Side-chain replacements in a minibinder against a LAGLIDADG homing endonuclease domain

The site posed a problem of mixed chemistry. Loops and a helix placed small nonpolar side chains and exposed backbone among lysines, arginines and glutamates, so a binder had to cover the nonpolar surface while satisfying the polar groups around it. The target was a homing endonuclease LAGLIDADG domain-containing protein from Candidatus Marsarchaeota group 2. All structures and outcomes described here were computed, and none was tested by experiment.

Target sequence: MRLRPLEPTSKTAVNIQKLQRQLGIQVLDAKSAIQLGLIVLGDGTPDDQVVALLASKLNGKAVAGIVKPKYTGVGTIQALPQYTNFRRVAFIVDQEDKELDKLYKEVESSLMQNGFSVDSKQIIHKRVIHIRSTRGPTSIQIYVSFNGTDNTSYRKNTIENHFIPYINTLRNYPEAKDAWNTLREELRLEILRKIYAEGDLSQVFPQQLLTLAKLEEAFQ

Starting binder sequence: SSSSERLRRDLRELIRLLKELASQQLDGEELQRQLEQAERMAERDFGSTMNARYLENIIENLREAKNKDEVMDIVDVLELFLEMQSQ

In silico complex, binder last:
């Protein structure tokens, strides 16, 4: 998978460019048409870095768009009306402190409030819902992937929870985000390099990889 | 169009300036002063030719850059944007 930023001047574009230089990966594509659909981030870093590593691992030449709208968490679904020219949209958002059953209901309510029907729904992974939707004459496939893990003592469940097994510290932090953000940048990069180089991506980010793979699968 | 041609010309000029600044081995204070000049140049030159959100992003990136490597990250993003304008 290649990535084309919808906002070429954005921090998402800058961060992926920087990651490409730091890790020697090539994932950005400014020239090709967006064929796969759109990836919508509910948060900035490290979500953008994780998506870039997963796109590089998938190693396809087809292009997905990527964007970070102003919304956060499950509220990012409210951005969907801006993206109706895409046949497929994948949201990557944090679970936070909410139960998954409640989050899936929030996704459905948010879609309906924005004029999108819920024609079908399927939970394809514990943290991934696939919805076929219609708004006017347009059919759209929507994937919502929730960042988080089952093995956490933290109240909030975010993408940083996926890194906890790689963080070697004697200190207890209130949230996984605090543990990750307290690391020096060099240590965070070293963890990203290790996960990417050692082939751990599918074990560390199973729901995110599944979601991106579904976009590539639908291109055929 | 003449608007699209001006945008591409002004982008190439900003890219050239930033590459020059990155090559000069300026200290942090001098680099920040020069980047403030680049911000003013961007506001003047792009105010009528660029999407307001894209211009805000460029200004923020210039304000936050602290060293030559971060300036070159901005150059790379501007080159990406210039490439997209030719489509």
């Amino acid at each position: 998978m290649r990535l084309r930023p919808l906002e070429p001047t954005s921090k998402t574009a800058v961060n992926i460019q920087k990651l490409q230089r730091q890790l020697g990966i090539q994932v950005l594509d400014a020239k090709s048409a967006i064929q796969l659909g759109l990836i919508v981030l509910g948060d900035g870093t490290p979500d953008d870095q994780v998506v870039a590593l997963l796109a590089s691992k998938l190693n396809g030449k087809a292009v997905a768009g990527i964007v970070k709208p102003k919304y956060t968490g499950v509220g990012t679904i409210q951005a969907l009306p801006q993206y109706t020219n895409f046949r497929r949209v994948a949201f990557i958002v944090d679970q936070e402190d909410k139960e998954l059953d409640k989050l899936y209901k929030e996704v459905e309510s948010s879609l309906m409030q924005n004029g999108f029907s819920v024609d079908s729904k399927q939970i394809i992974h514990k943290r991934v819902i696939h919805i076929r939707s219609t708004r006017g004459p347009t059919s759209i496939q929507i994937y919502v992937s929730f960042n988080g893990t089952d093995n956490t003592s933290y109240r909030k469940n975010t993408i940083e929870n996926h890194f906890i097994p790689y963080i070697n510290t004697l200190r207890n932090y209130p949230e996984a985000k605090d543990a990750w953000n307290t690391l020096r940048e060099e240590l965070r990069l070293e963890i990203l390099r290790k996960i990417y180089a050692e082939g751990d991506l599918s074990q560390v980010f199973p729901q995110q990889l599944l979601t991106l793979a579904k976009l590539e699968e639908a291109f055929q | 169009s003449s608007s699209s041609e001006r945008l591409r010309r002004d982008l190439r000029e900003l890219i050239r300036l930033l590459k020059e600044l990155a090559s000069q081995q300026l200290d942090g204070e001098e680099l920040q002063r020069q980047l403030e000049q680049a911000e003013r140049m961007a506001e003047r030159d792009f105010g009528s030719t660029m999407n307001a959100r894209y211009l805000e992003n460029i200004i923020e990136n210039l304000r936050e850059a602290k060293n030559k490597d971060e300036v070159m990250d901005i150059v790379d993003v501007l080159e990406l944007f210039l490439e997209m304008q030719s489509q």

The 87-residue binder initially laid helix 3 along the target loop from L6 to T9 and on to K11, while helix 4 reached target V14, Q17, K18, R21, A30 and K31. Replacements always refer to binder positions, and each candidate was made from, and compared with, the best design so far.

1. M84Q, in helix 4, improved the modelled interface. Methionine had rested against target P8 and A30. Glutamine kept that packing and added a hydrogen bond to the A30 backbone, suggesting that a side chain of similar length with a polar tip suited this loop. The replacement was carried forward.

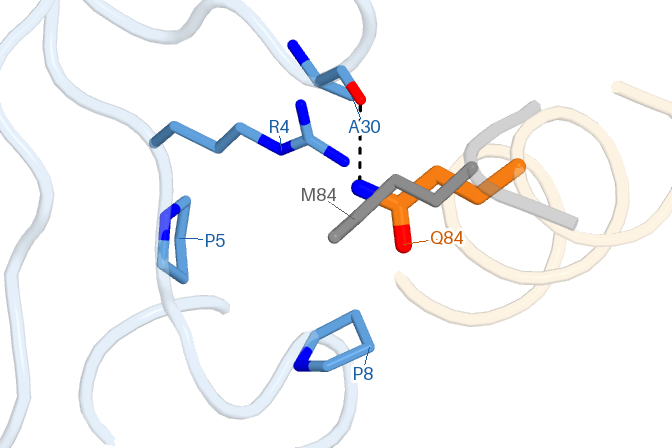
M84Q near target P5, P8 and A30, with the old side chain gray, the new one orange and target residues blue. In every panel, a dashed line is a polar contact in that particular model; some don't hold up in repeat predictions, and the text doesn't count them.

2. L80F, also in helix 4, was predicted to be neutral and was not kept. Leucine had contacted target A30, whereas the ring spread across P5, P8, L28, D29 and A30. Binder D73 and D76 gained salt bridges, although D76 lost its packing against target Q17. Broader coverage brought no net benefit.

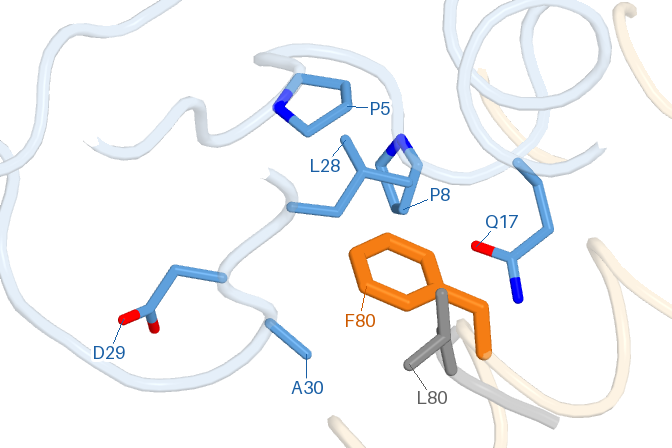
L80F with target P5, P8, L28, D29 and A30.

3. With N61G, in helix 3, the modelled interaction became much weaker. Asparagine had hydrogen-bonded to the backbone of target T9 and lain against V14, and glycine made no lasting contact. Losing the side chain probably removed an anchor, and glycine may also have loosened the helix. N61 was retained.

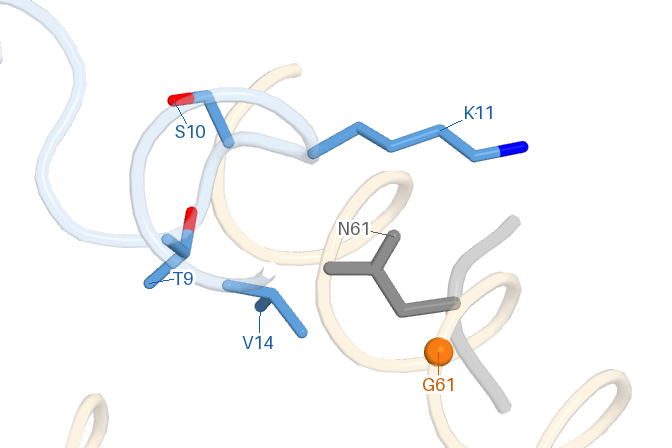
N61G beside target T9, K11 and V14.

4. D73F, in helix 4, made the binder far less likely to bind, by the model, and was discarded. Aspartate had packed against target K18 and formed a salt bridge with R21. The variant could not be placed reliably, plausibly because a bulky, uncharged ring was a poor partner for these basic residues.

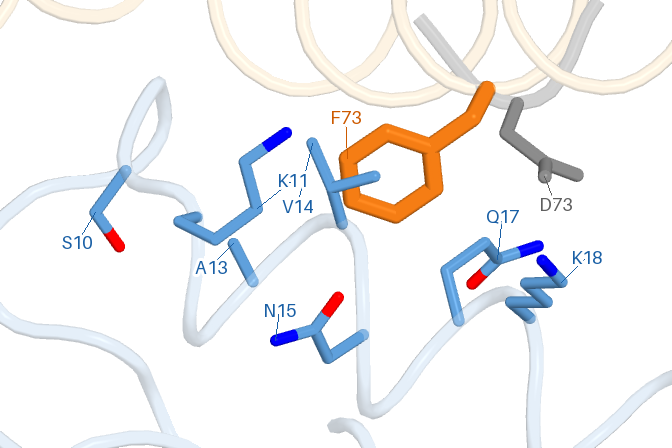
D73F overlaid on the earlier design's pose, near target V14, Q17 and K18.

5. The candidate carrying E70D, in helix 4, scored below the best design so far and was set aside. Glutamate had only grazed target K18, and the shorter aspartate lost steady contact, while binder Q87 came to rest on target K31. Reach may have mattered, though so faint a contact explained little.

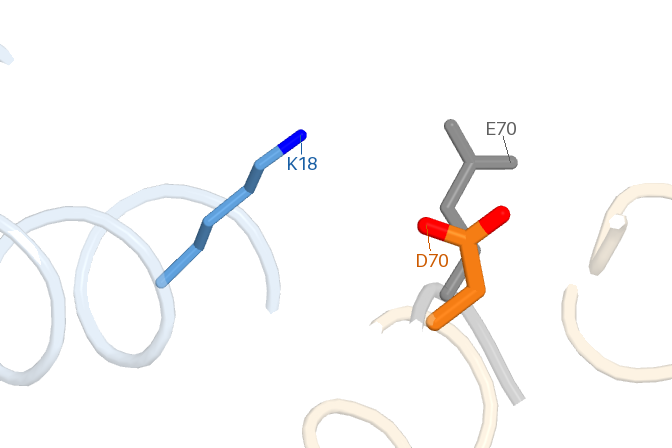
E70D and target K18.

6. N61E was predicted to be deleterious and was not adopted. Glutamate stayed against target V14 and formed a salt bridge with K11, but the hydrogen bond to the T9 backbone disappeared. An amide can donate a hydrogen bond and a carboxylate cannot, and the new charge pair apparently did not make up the difference.

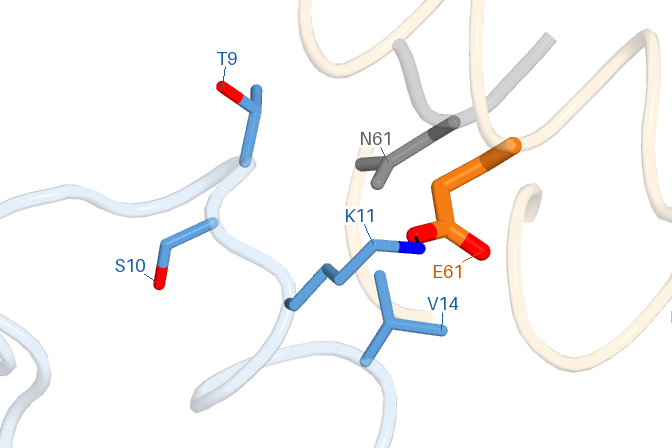
N61E among target T9, K11 and V14.

7. E64D in helix 3 and L80N in helix 4 together strengthened the modelled interaction. The shorter acid preserved the salt bridge to target K11, while position 80 left A30 and only brushed Q17. Binder D73 gained a salt bridge to target K18, and D76 gained one to R21 plus a backbone hydrogen bond with Q17. Some packing by binder R53, D76 and V77 was lost. Neither replacement could be credited alone, and both were carried forward.

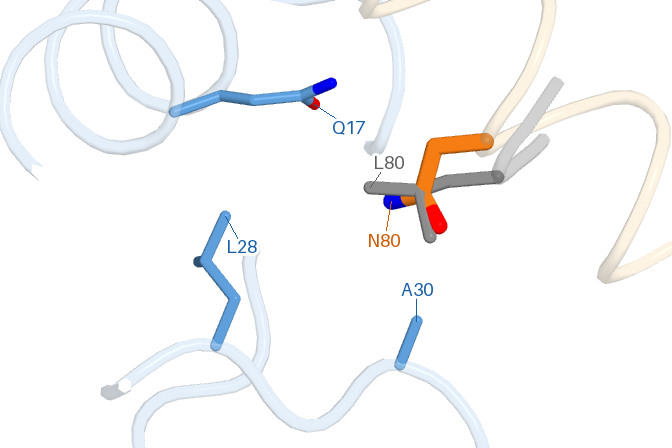
L80N with target Q17, L28 and A30.

8. When N80L and Q84M restored the starting residues at both positions, the modelled interface deteriorated. Leucine regained target A30, methionine covered P8 as well as A30, and binder V77 shifted from target T9 to A13. Added nonpolar contact thus did not help, which suggested a preference for amides here without showing which position mattered more. N80 and Q84 stayed.

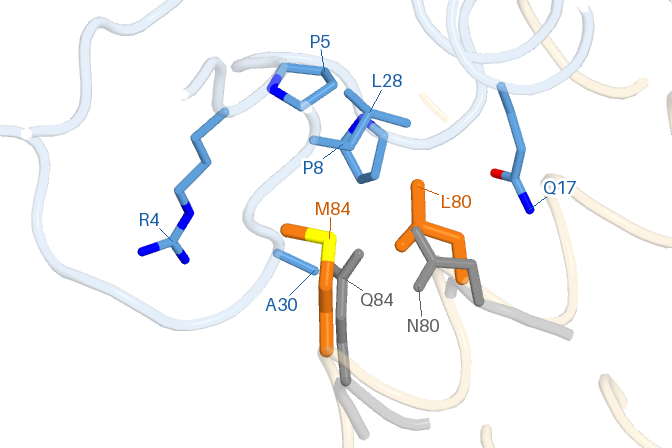
Q84M and N80L near target P8, Q17 and A30.

9. N61D scored far below the best design so far and was dropped. Asparagine had been hydrogen-bonded to the target T9 backbone, whereas the aspartate variant had no dependable pose. Because the two side chains are almost the same shape, the likely cause was the exchange of a neutral donor for a negative charge.

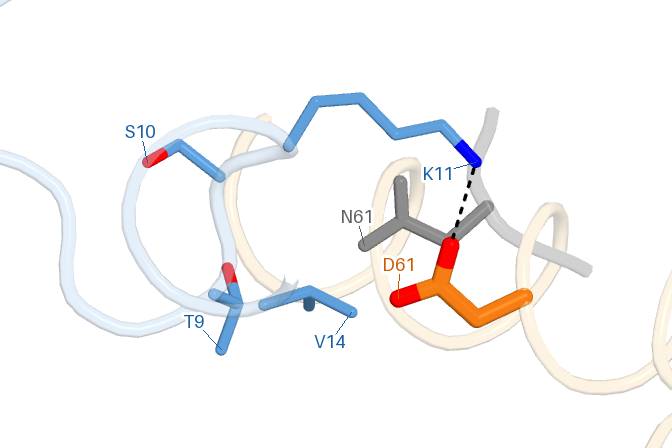
N61D next to target T9, S10 and K11.

10. R8K, in helix 1, left the modelled interaction essentially unchanged. Neither side chain made persistent contact with the target, and the positive charge was conserved, so the interface had little reason to respond. Arginine remained.

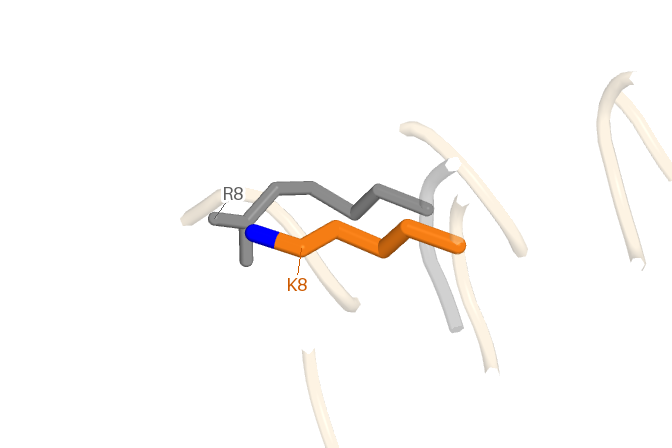
R8K, with no target residue close enough to be drawn.

11. The combination of N61W and D73E was predicted to be strongly deleterious and was not kept. It replaced both the asparagine bonded to the target T9 backbone and the aspartate paired with K18 and R21, and no reliable complex emerged. Tryptophan's bulk was a reasonable suspect, given the earlier sensitivity of position 61, but the longer acid could also have contributed.

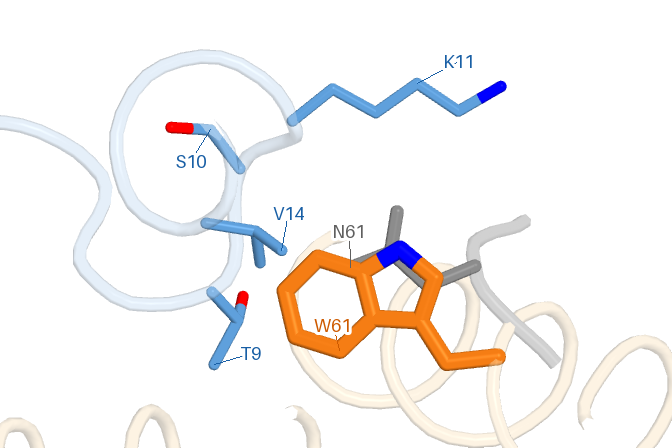
N61W beside target T9, K11 and V14.

12. For Q34E, in helix 2, the candidate was about as likely to bind as before, by the model. The position had no stable target contact with either residue, so the added charge had no evident partner across the interface. Glutamine was retained.

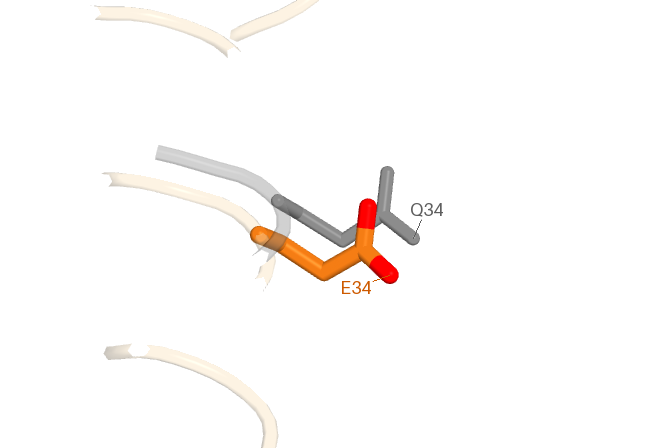
Q34E, with no target residue within drawing range.

13. With N61D and Q84V, the modelled interface deteriorated sharply, and both were discarded. The original residues had engaged the target T9 backbone and A30, respectively, but the variant's position was uncertain. N61D had already caused a large decline by itself, so the effect of valine could not be judged.

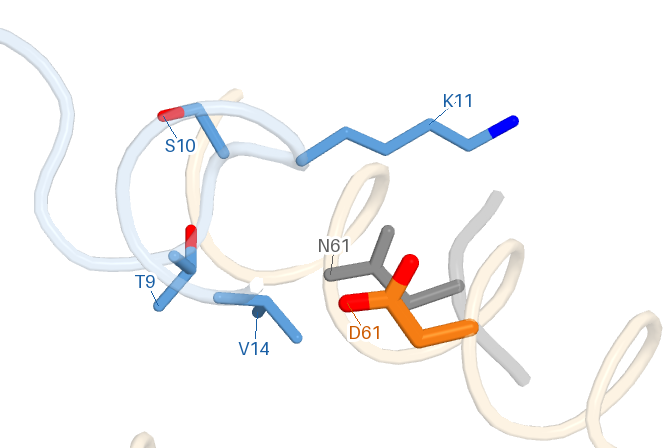
N61D with target T9, S10, K11 and V14.

14. I58K in helix 3, combined with Q84N, left the binder much less likely to bind, by the model, and neither was kept. Isoleucine had packed against target T9 and glutamine against A30, and the variant gave no trustworthy pose. Lysine may have put a charge into a nonpolar contact, or asparagine may have been too short, but the two effects were not separated.

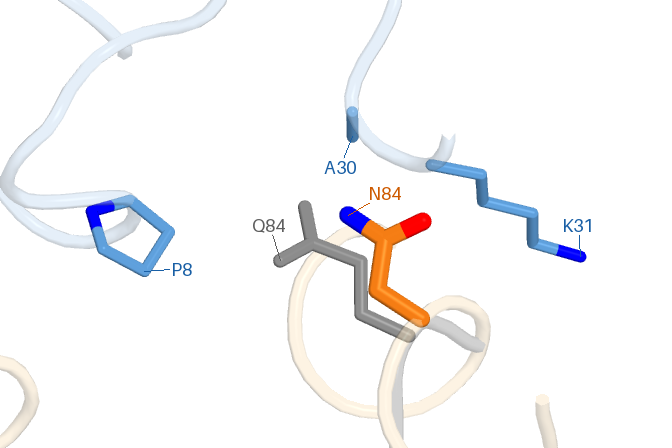
Q84N overlaid on the earlier design's pose, near target P8, A30 and K31.

15. D76T, in helix 4, was predicted to be beneficial. Aspartate had a salt bridge to target R21 and a backbone hydrogen bond with Q17, whereas threonine simply packed against Q17. Binder R53 gained packing on target E7, as did N61 on K11 and V14. The Y54 hydrogen bond to target L6, the D73 bridge to K18 and the V77 contact with T9 were lost. A compact, neutral residue may have let the helices settle more favorably, although the contacts were mixed. T76 was carried forward.

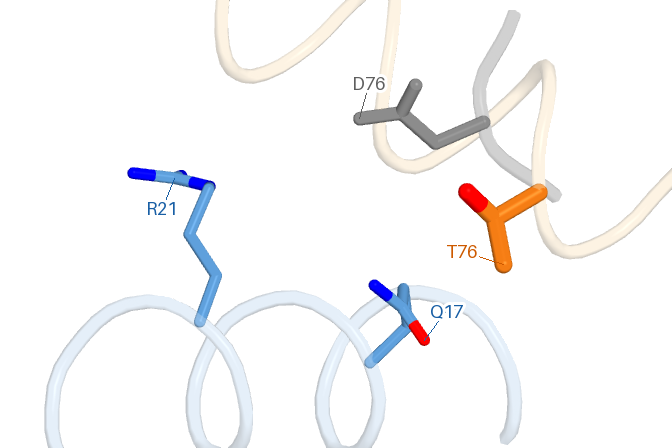
D76T with target Q17 and R21.

16. V77A, in helix 4, weakened the modelled interaction. Valine had fitted against target A13, V14 and Q17, while alanine made only glancing contact with P8 and V14. A new hydrogen bond from binder R53 to the target K68 backbone apparently did not offset the lost packing, and valine stayed.

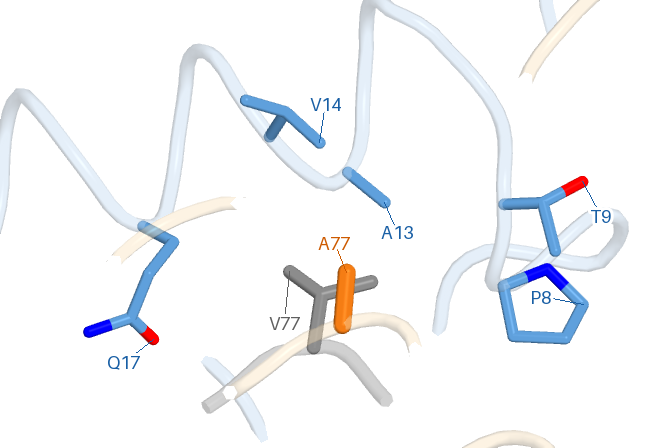
V77A among target P8, A13, V14 and Q17.

17. The F81Y candidate, altered in helix 4, scored about level with the best design so far. Both rings lay against target P8 and T9, and the hydroxyl added no new interaction, suggesting that the ring itself supplied the contact. Phenylalanine was retained.

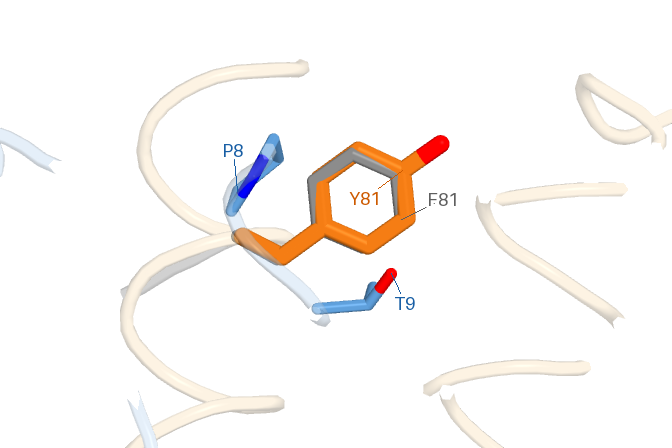
F81Y with target P8 and T9.

The best design overall was candidate 15, which combined E64D, D76T, L80N and M84Q. It scored far above the starting binder, and its interface was predicted with confidence.

Final binder sequence: SSSSERLRRDLRELIRLLKELASQQLDGEELQRQLEQAERMAERDFGSTMNARYLENIIENLRDAKNKDEVMDIVTVLENFLEQQSQ

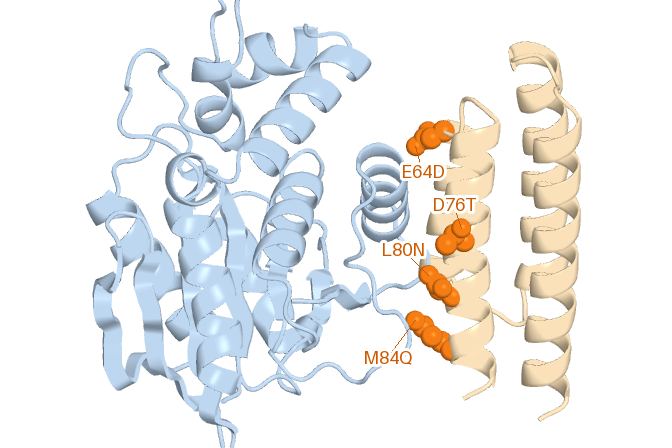
The final complex, with the target pale blue, the binder pale orange and side chains that differ from the start as orange spheres.

The predictions favored a binder that gripped the target around P8 and T9. Asparagine at binder position 61, hydrogen-bonded to the T9 backbone, was the clearest requirement, since glycine and both acids fared worse. Valine at 77 covered target A13 and V14, and either phenylalanine or tyrosine served at 81. Binder Y54, N57 and I58 also contacted this loop, although none was tested alone.

Around this center, the favored design paired charges: binder D64 with target K11, E70 with K18, D73 with R21, E83 with K31 and R53 with E7. Along helix 4, the predictions preferred threonine at 76 and glutamine at 84, with asparagine at 80 supported only in combination. They argued against replacing N61, putting an aromatic ring at 73, shortening E70 or V77, and restoring nonpolar residues at both 80 and 84. Extra packing or an extra salt bridge did not by itself ensure stronger predicted binding.